# Nanobody mutations against UPF0102 protein F2851_02665

The target is UPF0102 protein F2851_02665 from Actinomycetota.

Target sequence: MSTRMKKPGPKQRTGAFGESKTAEFVTDRGDEILDRNWRIREGEIDLVSLSRDGIFHFIEVKTRSSLAFGHPFEAINADKAHRMQRLALAWLATHGCLGCEYAIDVVAVLIAAEGTHTLEYRGNIL

Starting nanobody, numbered sequentially along the chain: EVQLVESGGGLVQAGGSLRLSCAASGFRVSNALMDWYRQAPGKQRVVVASINLNGNTIYSNSVKGRFTISRDNAKNTVYLQMNSLKPEDTAVYYCAAFGLSFAGELGEYWGQGTQVTVSS

The predicted pose of the binder on its target:
Amino acid sequence: MSTRMKKPGPKQRTGAFGESKTAEFVTDRGDEILDRNWRIREGEIDLVSLSRDGIFHFIEVKTRSSLAFGHPFEAINADKAHRMQRLALAWLATHGCLGCEYAIDVVAVLIAAEGTHTLEYRGNIL
Amino acid sequence: EVQLVESGGGLVQAGGSLRLSCAASGFRVSNALMDWYRQAPGKQRVVVASINLNGNTIYSNSVKGRFTISRDNAKNTVYLQMNSLKPEDTAVYYCAAFGLSFAGELGEYWGQGTQVTVSS
Repeated sequence: MSTRMKKPGPKQRTGAFGESKTAEFVTDRGDEILDRNWRIREGEIDLVSLSRDGIFHFIEVKTRSSLAFGHPFEAINADKAHRMQRLALAWLATHGCLGCEYAIDVVAVLIAAEGTHTLEYRGNIL
Repeated sequence: EVQLVESGGGLVQAGGSLRLSCAASGFRVSNALMDWYRQAPGKQRVVVASINLNGNTIYSNSVKGRFTISRDNAKNTVYLQMNSLKPEDTAVYYCAAFGLSFAGELGEYWGQGTQVTVSS
């Protein structure tokens, strides 16, 4: 029963949407996407890209369907920031790029009630 | 082999200052994430300051504005300048590194710790 608009959990679909839109954004600016959802025991990197000026970008994507959950950029404490740095270094070491130039970026994707979205990119935040 | 050797701890009056040093061997501090952790009595070890490969720094809220992490790549040494010390800063302070050793191994490395005691 129930033919209706039953969908997978909204946070999982919201996160995948935000990551897809971020991938489109960095590709449109000329980046090459190197990895998505790269995972080790310590955590996950949402997106890794290489910009045309040779900088590796480790991108955390925060997607919200309303501001009721707080603004996406308000949630990075020192422990989270430290883990993001360790993940970036681990990726660089694994791929033979230790010592290469890199940046840790955050993207906020905010989905409006009518289904439109906004994307705010903040580069080199760490 | 990797070694981290902390120095500069001791007893200091509240409001005073100390400078901790961490001399590293077996890797370049410029190629690692370098941290200062502290462990107060009965508490878990927590990171208080970090400096990354690009030279960008992160501080816990409890020390921001009072502590400064820095490094001297020529001396292969990392520092923690601690100003305006409070009794709550009393802890064993540990230098830690996450990075690639000269032997080519990615690892996490720790010093033995140095005691800082702030009296009121």

All structures and binding outcomes here are computed predictions, not measurements.

Design 1. Problem: Binder L53, in CDR2, rests against target L89. True or false: L to M at position 53 strengthens predicted binding. Solution: True, by a wide margin, and this becomes the running best. M53 keeps target L89 and reaches L98 and Y102, while binder N31 gains contact with L98 and binder N52 hydrogen-bonds to Y102. The longer, flexible methionine probably fills this hydrophobic patch better.

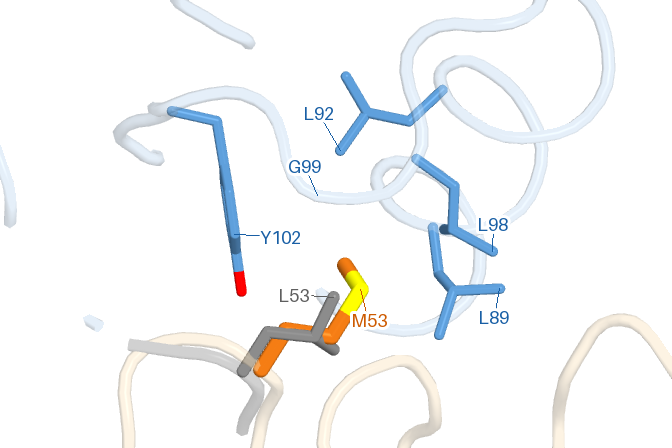
L to M at position 53, with the old side chain gray, the new one orange, and target residues including L89, L98 and Y102 blue. Throughout, dashed lines are the polar contacts of just the one model drawn; the text follows the consensus of the predictions, so the two can differ.

Design 2. Problem: Binder N31 touches target L98, and binder G99 grazes target L89. If we change N to L at position 31 and G to A at position 99, do we lose predicted affinity? Solution: No, we gain it, and both mutations carry forward. L31 still meets target L98, while A99 has no stable target contact. A better hydrophobic match or a stiffer CDR3 could be responsible.

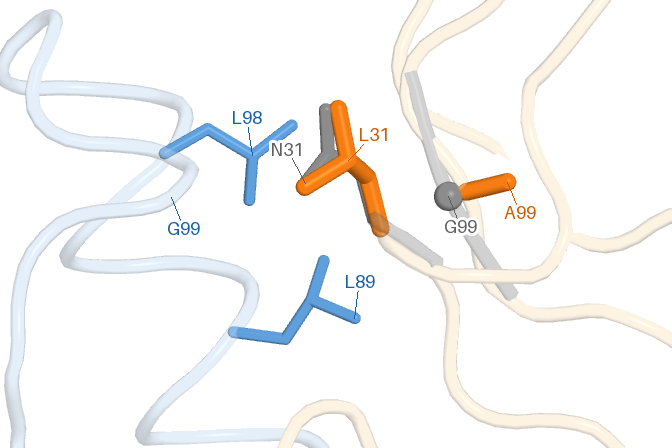
N to L at position 31 and G to A at position 99, with target L89, L98 and G99.

Design 3. Problem: Binder L33 contacts target H82, Q85 and R86, and binder F98 contacts R86, L89 and A90. Is looser binding predicted after L to Q at position 33 and F to I at position 98? Solution: Yes, much looser. Q33 keeps only target Q85, now with a hydrogen bond, and I98 loses A90. Thinner packing against this helix is the likely cost.

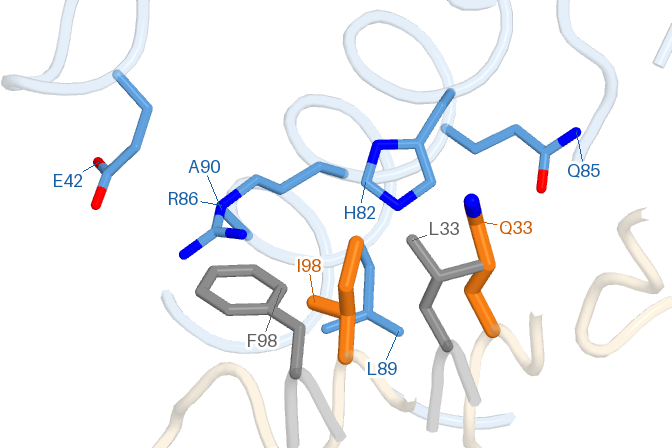
L to Q at position 33 and F to I at position 98, with target H82, Q85, R86, L89 and A90.

Design 4. Problem: Binder N52 touches target Q85, and binder N56 hydrogen-bonds to the backbone of target L126. True or false: N to K at position 52 with N to M at position 56 strengthens predicted binding. Solution: False; it gets far weaker. Both residues keep their neighbours, but the backbone bond disappears. That loss may matter, as may placing a lysine charge in the interface.

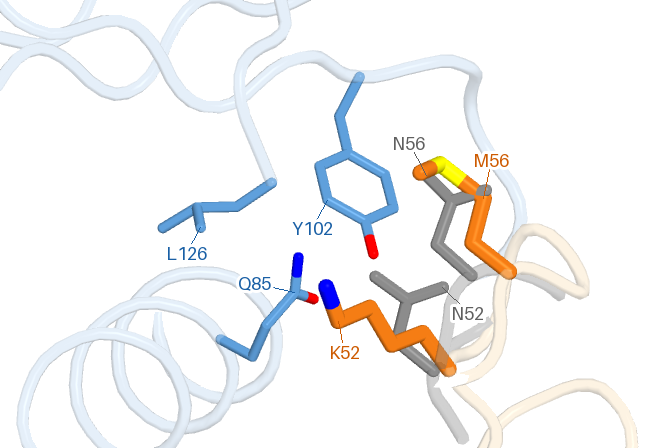
N to K at position 52 and N to M at position 56, with target Q85, Y102 and L126.

Design 5. Problem: In CDR3, L106 lies against target A90 and A93, and E108 forms a salt bridge with target R86. If we change L to W at position 106 and E to Y at position 108, do we lose predicted affinity? Solution: Yes, it falls sharply. W106 adds target L89, Y108 trades the salt bridge for a hydrogen bond to H82, and binder F98 loses A90. Two bulky rings may crowd the helix.

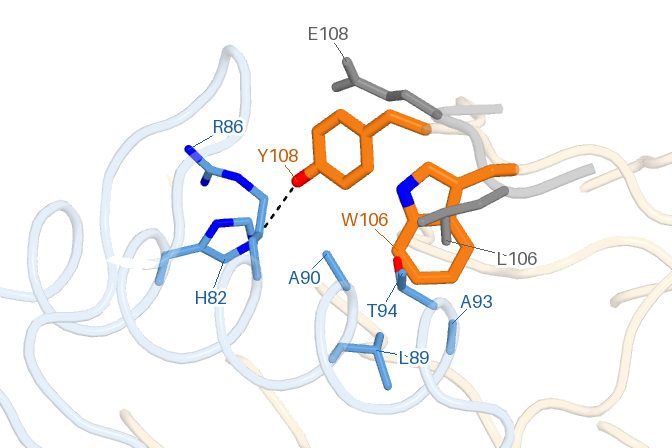
L to W at position 106 and E to Y at position 108, with target H82, R86, L89, A90 and A93.

Design 6. Problem: Binder D35 hydrogen-bonds to target H82, and binder L100 touches target L98. Will the modelled target be held less tightly after D to E at position 35 and L to K at position 100? Solution: No, about equally tightly, so the running best stands. Both interactions survive, although binder L33 loses H82. Glutamate preserves the acid group, and lysine's hydrocarbon stem probably stands in for leucine.

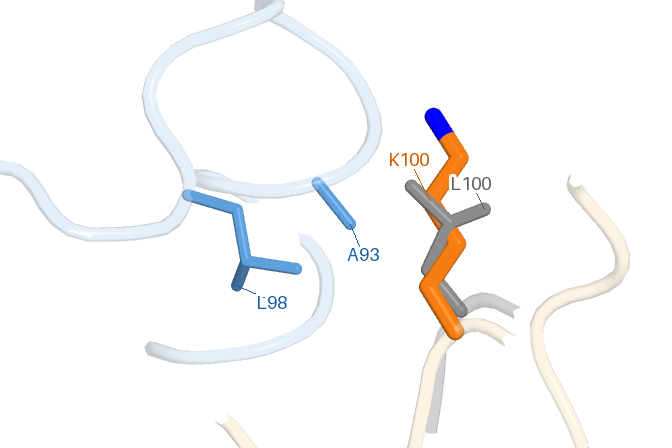
L to K at position 100, with target A93 and L98.

Design 7. Problem: Binder L33 spans target H82, Q85 and R86, while binder L100 meets target L98. True or false: L to T at position 33 with L to I at position 100 improves predicted binding. Solution: False; it weakens greatly. T33 only brushes target H82, Q85 and L89, whereas I100 keeps L98 and adds A93. Lost packing at position 33 is the likelier cause, echoing design 3, though neither design isolates it.

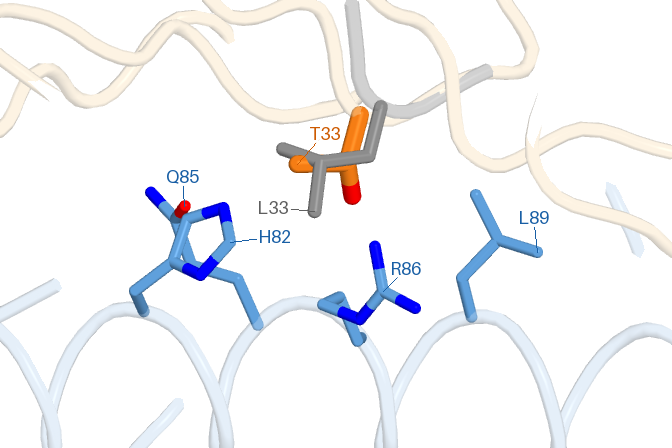
L to T at position 33, with target H82, Q85, R86 and L89.

Design 8. Problem: Binder F98 covers target R86, L89 and A90. If we change F to Y at position 98, do we lose predicted affinity? Solution: No, it is roughly kept, and the running best retains F98. Tyrosine covers the same residues, suggesting that the ring does the work and the hydroxyl adds little.

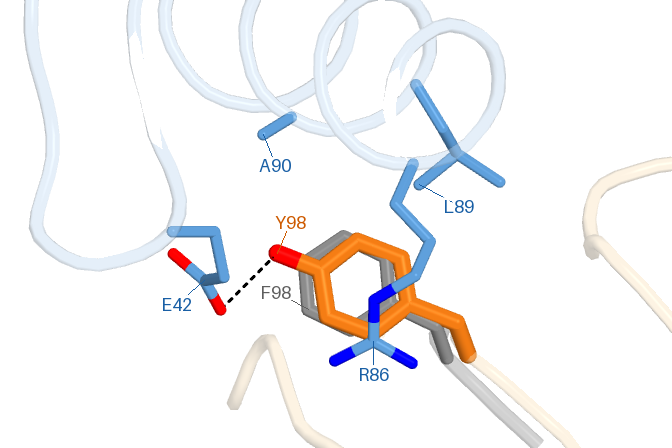
F to Y at position 98, with target E42, R86, L89 and A90.

Design 9. Problem: Binder D35 hydrogen-bonds to target H82, and binder N56 to the backbone of target L126. Is looser binding expected after D to L at position 35 and N to Q at position 56? Solution: No, tighter, and both mutations join the running best. L35 rests on H82, while Q56 keeps the backbone bond and adds one to target N124. Binder Y37 now hydrogen-bonds to R86, binder S50 bonds to H82, and binder V47 touches H82, though binder L33 and N52 lose H82 and Q85 respectively. Glutamine's reach, repacking around H82, or both could explain the gain.

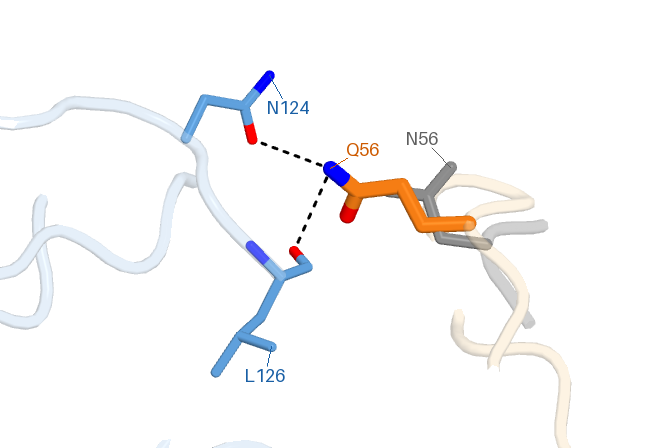
N to Q at position 56, with target N124 and L126.

Design 10. Problem: Binder L31, in CDR1, leans on target L98. True or false: L to R at position 31 strengthens predicted binding. Solution: False; it is essentially unchanged, and L31 stays. Arginine also touches L98, presumably through its nonpolar stem.

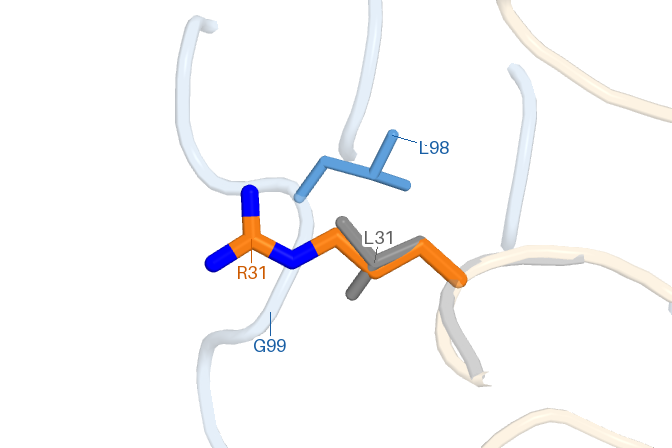
L to R at position 31, with target L98 and G99.

Design 11. Problem: Binder S50 hydrogen-bonds to target H82, and binder F98 covers target R86, L89 and A90. If we change S to N at position 50 and F to E at position 98, do we lose predicted affinity? Solution: Yes, a great deal. N50 bonds to target Q85 instead. E98 bonds to H82 and forms a salt bridge with R86 but leaves L89 and A90, and binder Y37 and V47 lose their contacts. The new polar pairings apparently cannot replace what is lost.

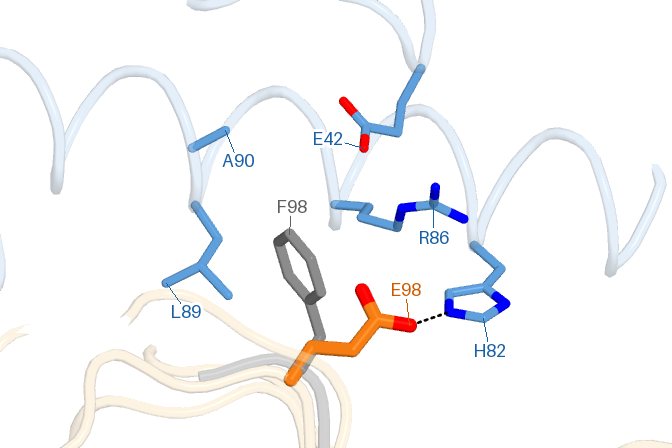
F to E at position 98, with target H82, R86, L89 and A90.

Design 12. Problem: Binder N52 now hydrogen-bonds to the backbone of target L126, and binder I58 touches target H82. Will the modelled target be held less tightly after N to Y at position 52 and I to R at position 58? Solution: Yes, far less tightly. Y52 meets target A81, H82 and L126, and R58 reaches A78 and the I76 backbone. The nanobody shifts, and its L31, L33 and L35 lose target L98, R86 and H82 respectively. The larger side chains may push it out of place.

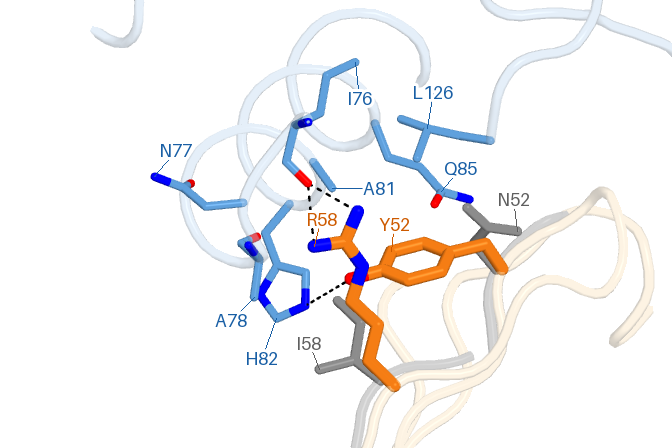
N to Y at position 52 and I to R at position 58, with the old binder overlaid on the new pose beside target I76, A78, A81, H82 and L126.

Design 13. Problem: Binder F98 sits on target R86, L89 and A90, and binder E108 pairs with R86. True or false: F to W at position 98 with E to H at position 108 strengthens predicted binding. Solution: False; it is about the same, and neither mutation is kept. W98 contacts target E42, R86 and L89 and bonds to the R86 backbone, while H108 bonds to E42. These gains may offset losses that include the salt bridge and binder Y37's hydrogen bond.

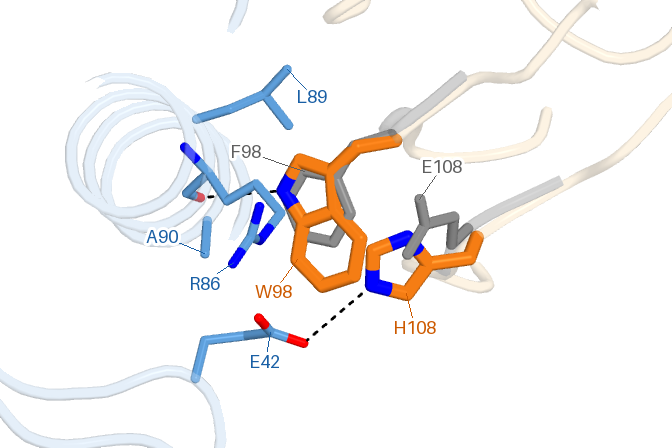
F to W at position 98 and E to H at position 108, with target E42, R86, L89 and A90.

Design 14. Problem: Binder N54 hydrogen-bonds to the backbone of target Y102, and binder L106 touches target A90. If we change N to F at position 54 and L to I at position 106, do we lose predicted affinity? Solution: Yes, it drops steeply. F54 lies against target E101 and Y102 without the bond, I106 only skims A90 and A93, and binder M53 loses target L98. Either the missing bond or looser packing could be to blame.

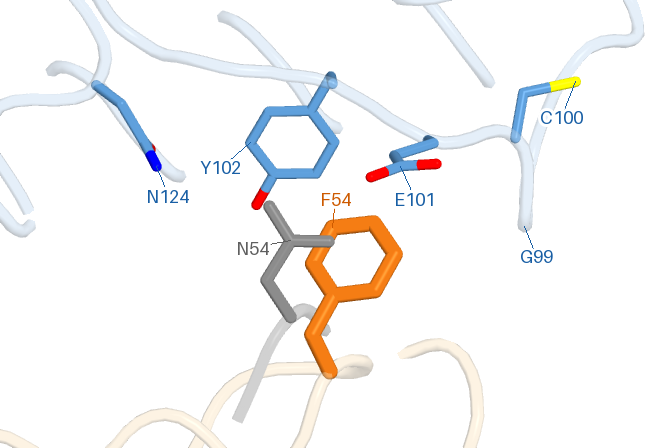
N to F at position 54, with target G99, E101 and Y102.

Design 15. Problem: Binder S50 bonds to target H82, and binder F98 contacts target R86, L89 and A90. Is looser binding predicted after S to T at position 50 and F to I at position 98? Solution: Yes, much looser. T50 switches to target Q85, I98 touches only H82 and R86, and binder Y37 loses its bond to R86. Removing the ring probably hurts, as in designs 3 and 11, but each includes another mutation.

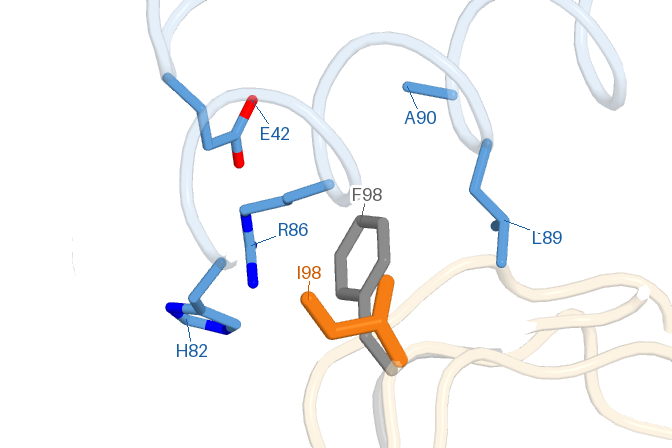
F to I at position 98, with target H82, R86, L89 and A90.

Design 9 is the best overall, with a confidently modelled interface and far better predicted binding than the start. Its mutations give the binder L31, L35, M53, Q56 and A99.

Final sequence: EVQLVESGGGLVQAGGSLRLSCAASGFRVSLALMLWYRQAPGKQRVVVASINMNGQTIYSNSVKGRFTISRDNAKNTVYLQMNSLKPEDTAVYYCAAFALSFAGELGEYWGQGTQVTVSS

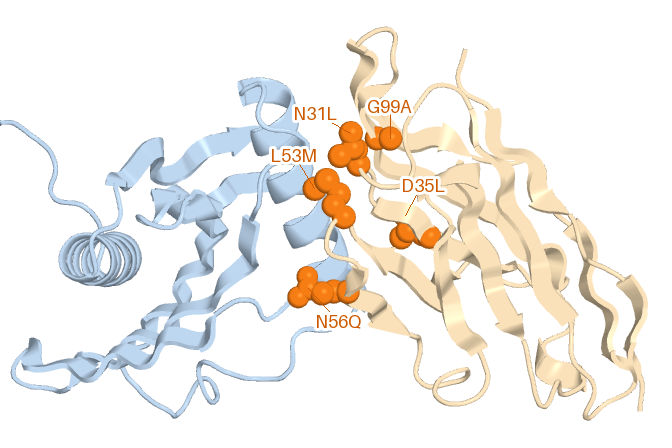
The final complex, with the target pale blue, the binder pale orange, and side chains that differ from the start as orange spheres.

The predictions favor a binder that packs along the target helix from H82 to A93 and onto nearby L98 and Y102. The clearest preference is methionine over leucine at binder position 53. Paired mutations suggest keeping leucine at 33 and 106 and an aromatic ring at 98, with leucine at 35 and a small serine at 50 beside target H82. They also favor amide side chains at 52, 54 and 56, which hydrogen-bond to the target backbone at Y102 and L126.

Binder positions 31 and 100 tolerate long charged side chains, and the E108 salt bridge appears replaceable when other contacts compensate. The predictions argue against polar residues at 33, removing the ring at 98, and bulky replacements at 52, 54 and 58, although each warning rests on mutations made in pairs.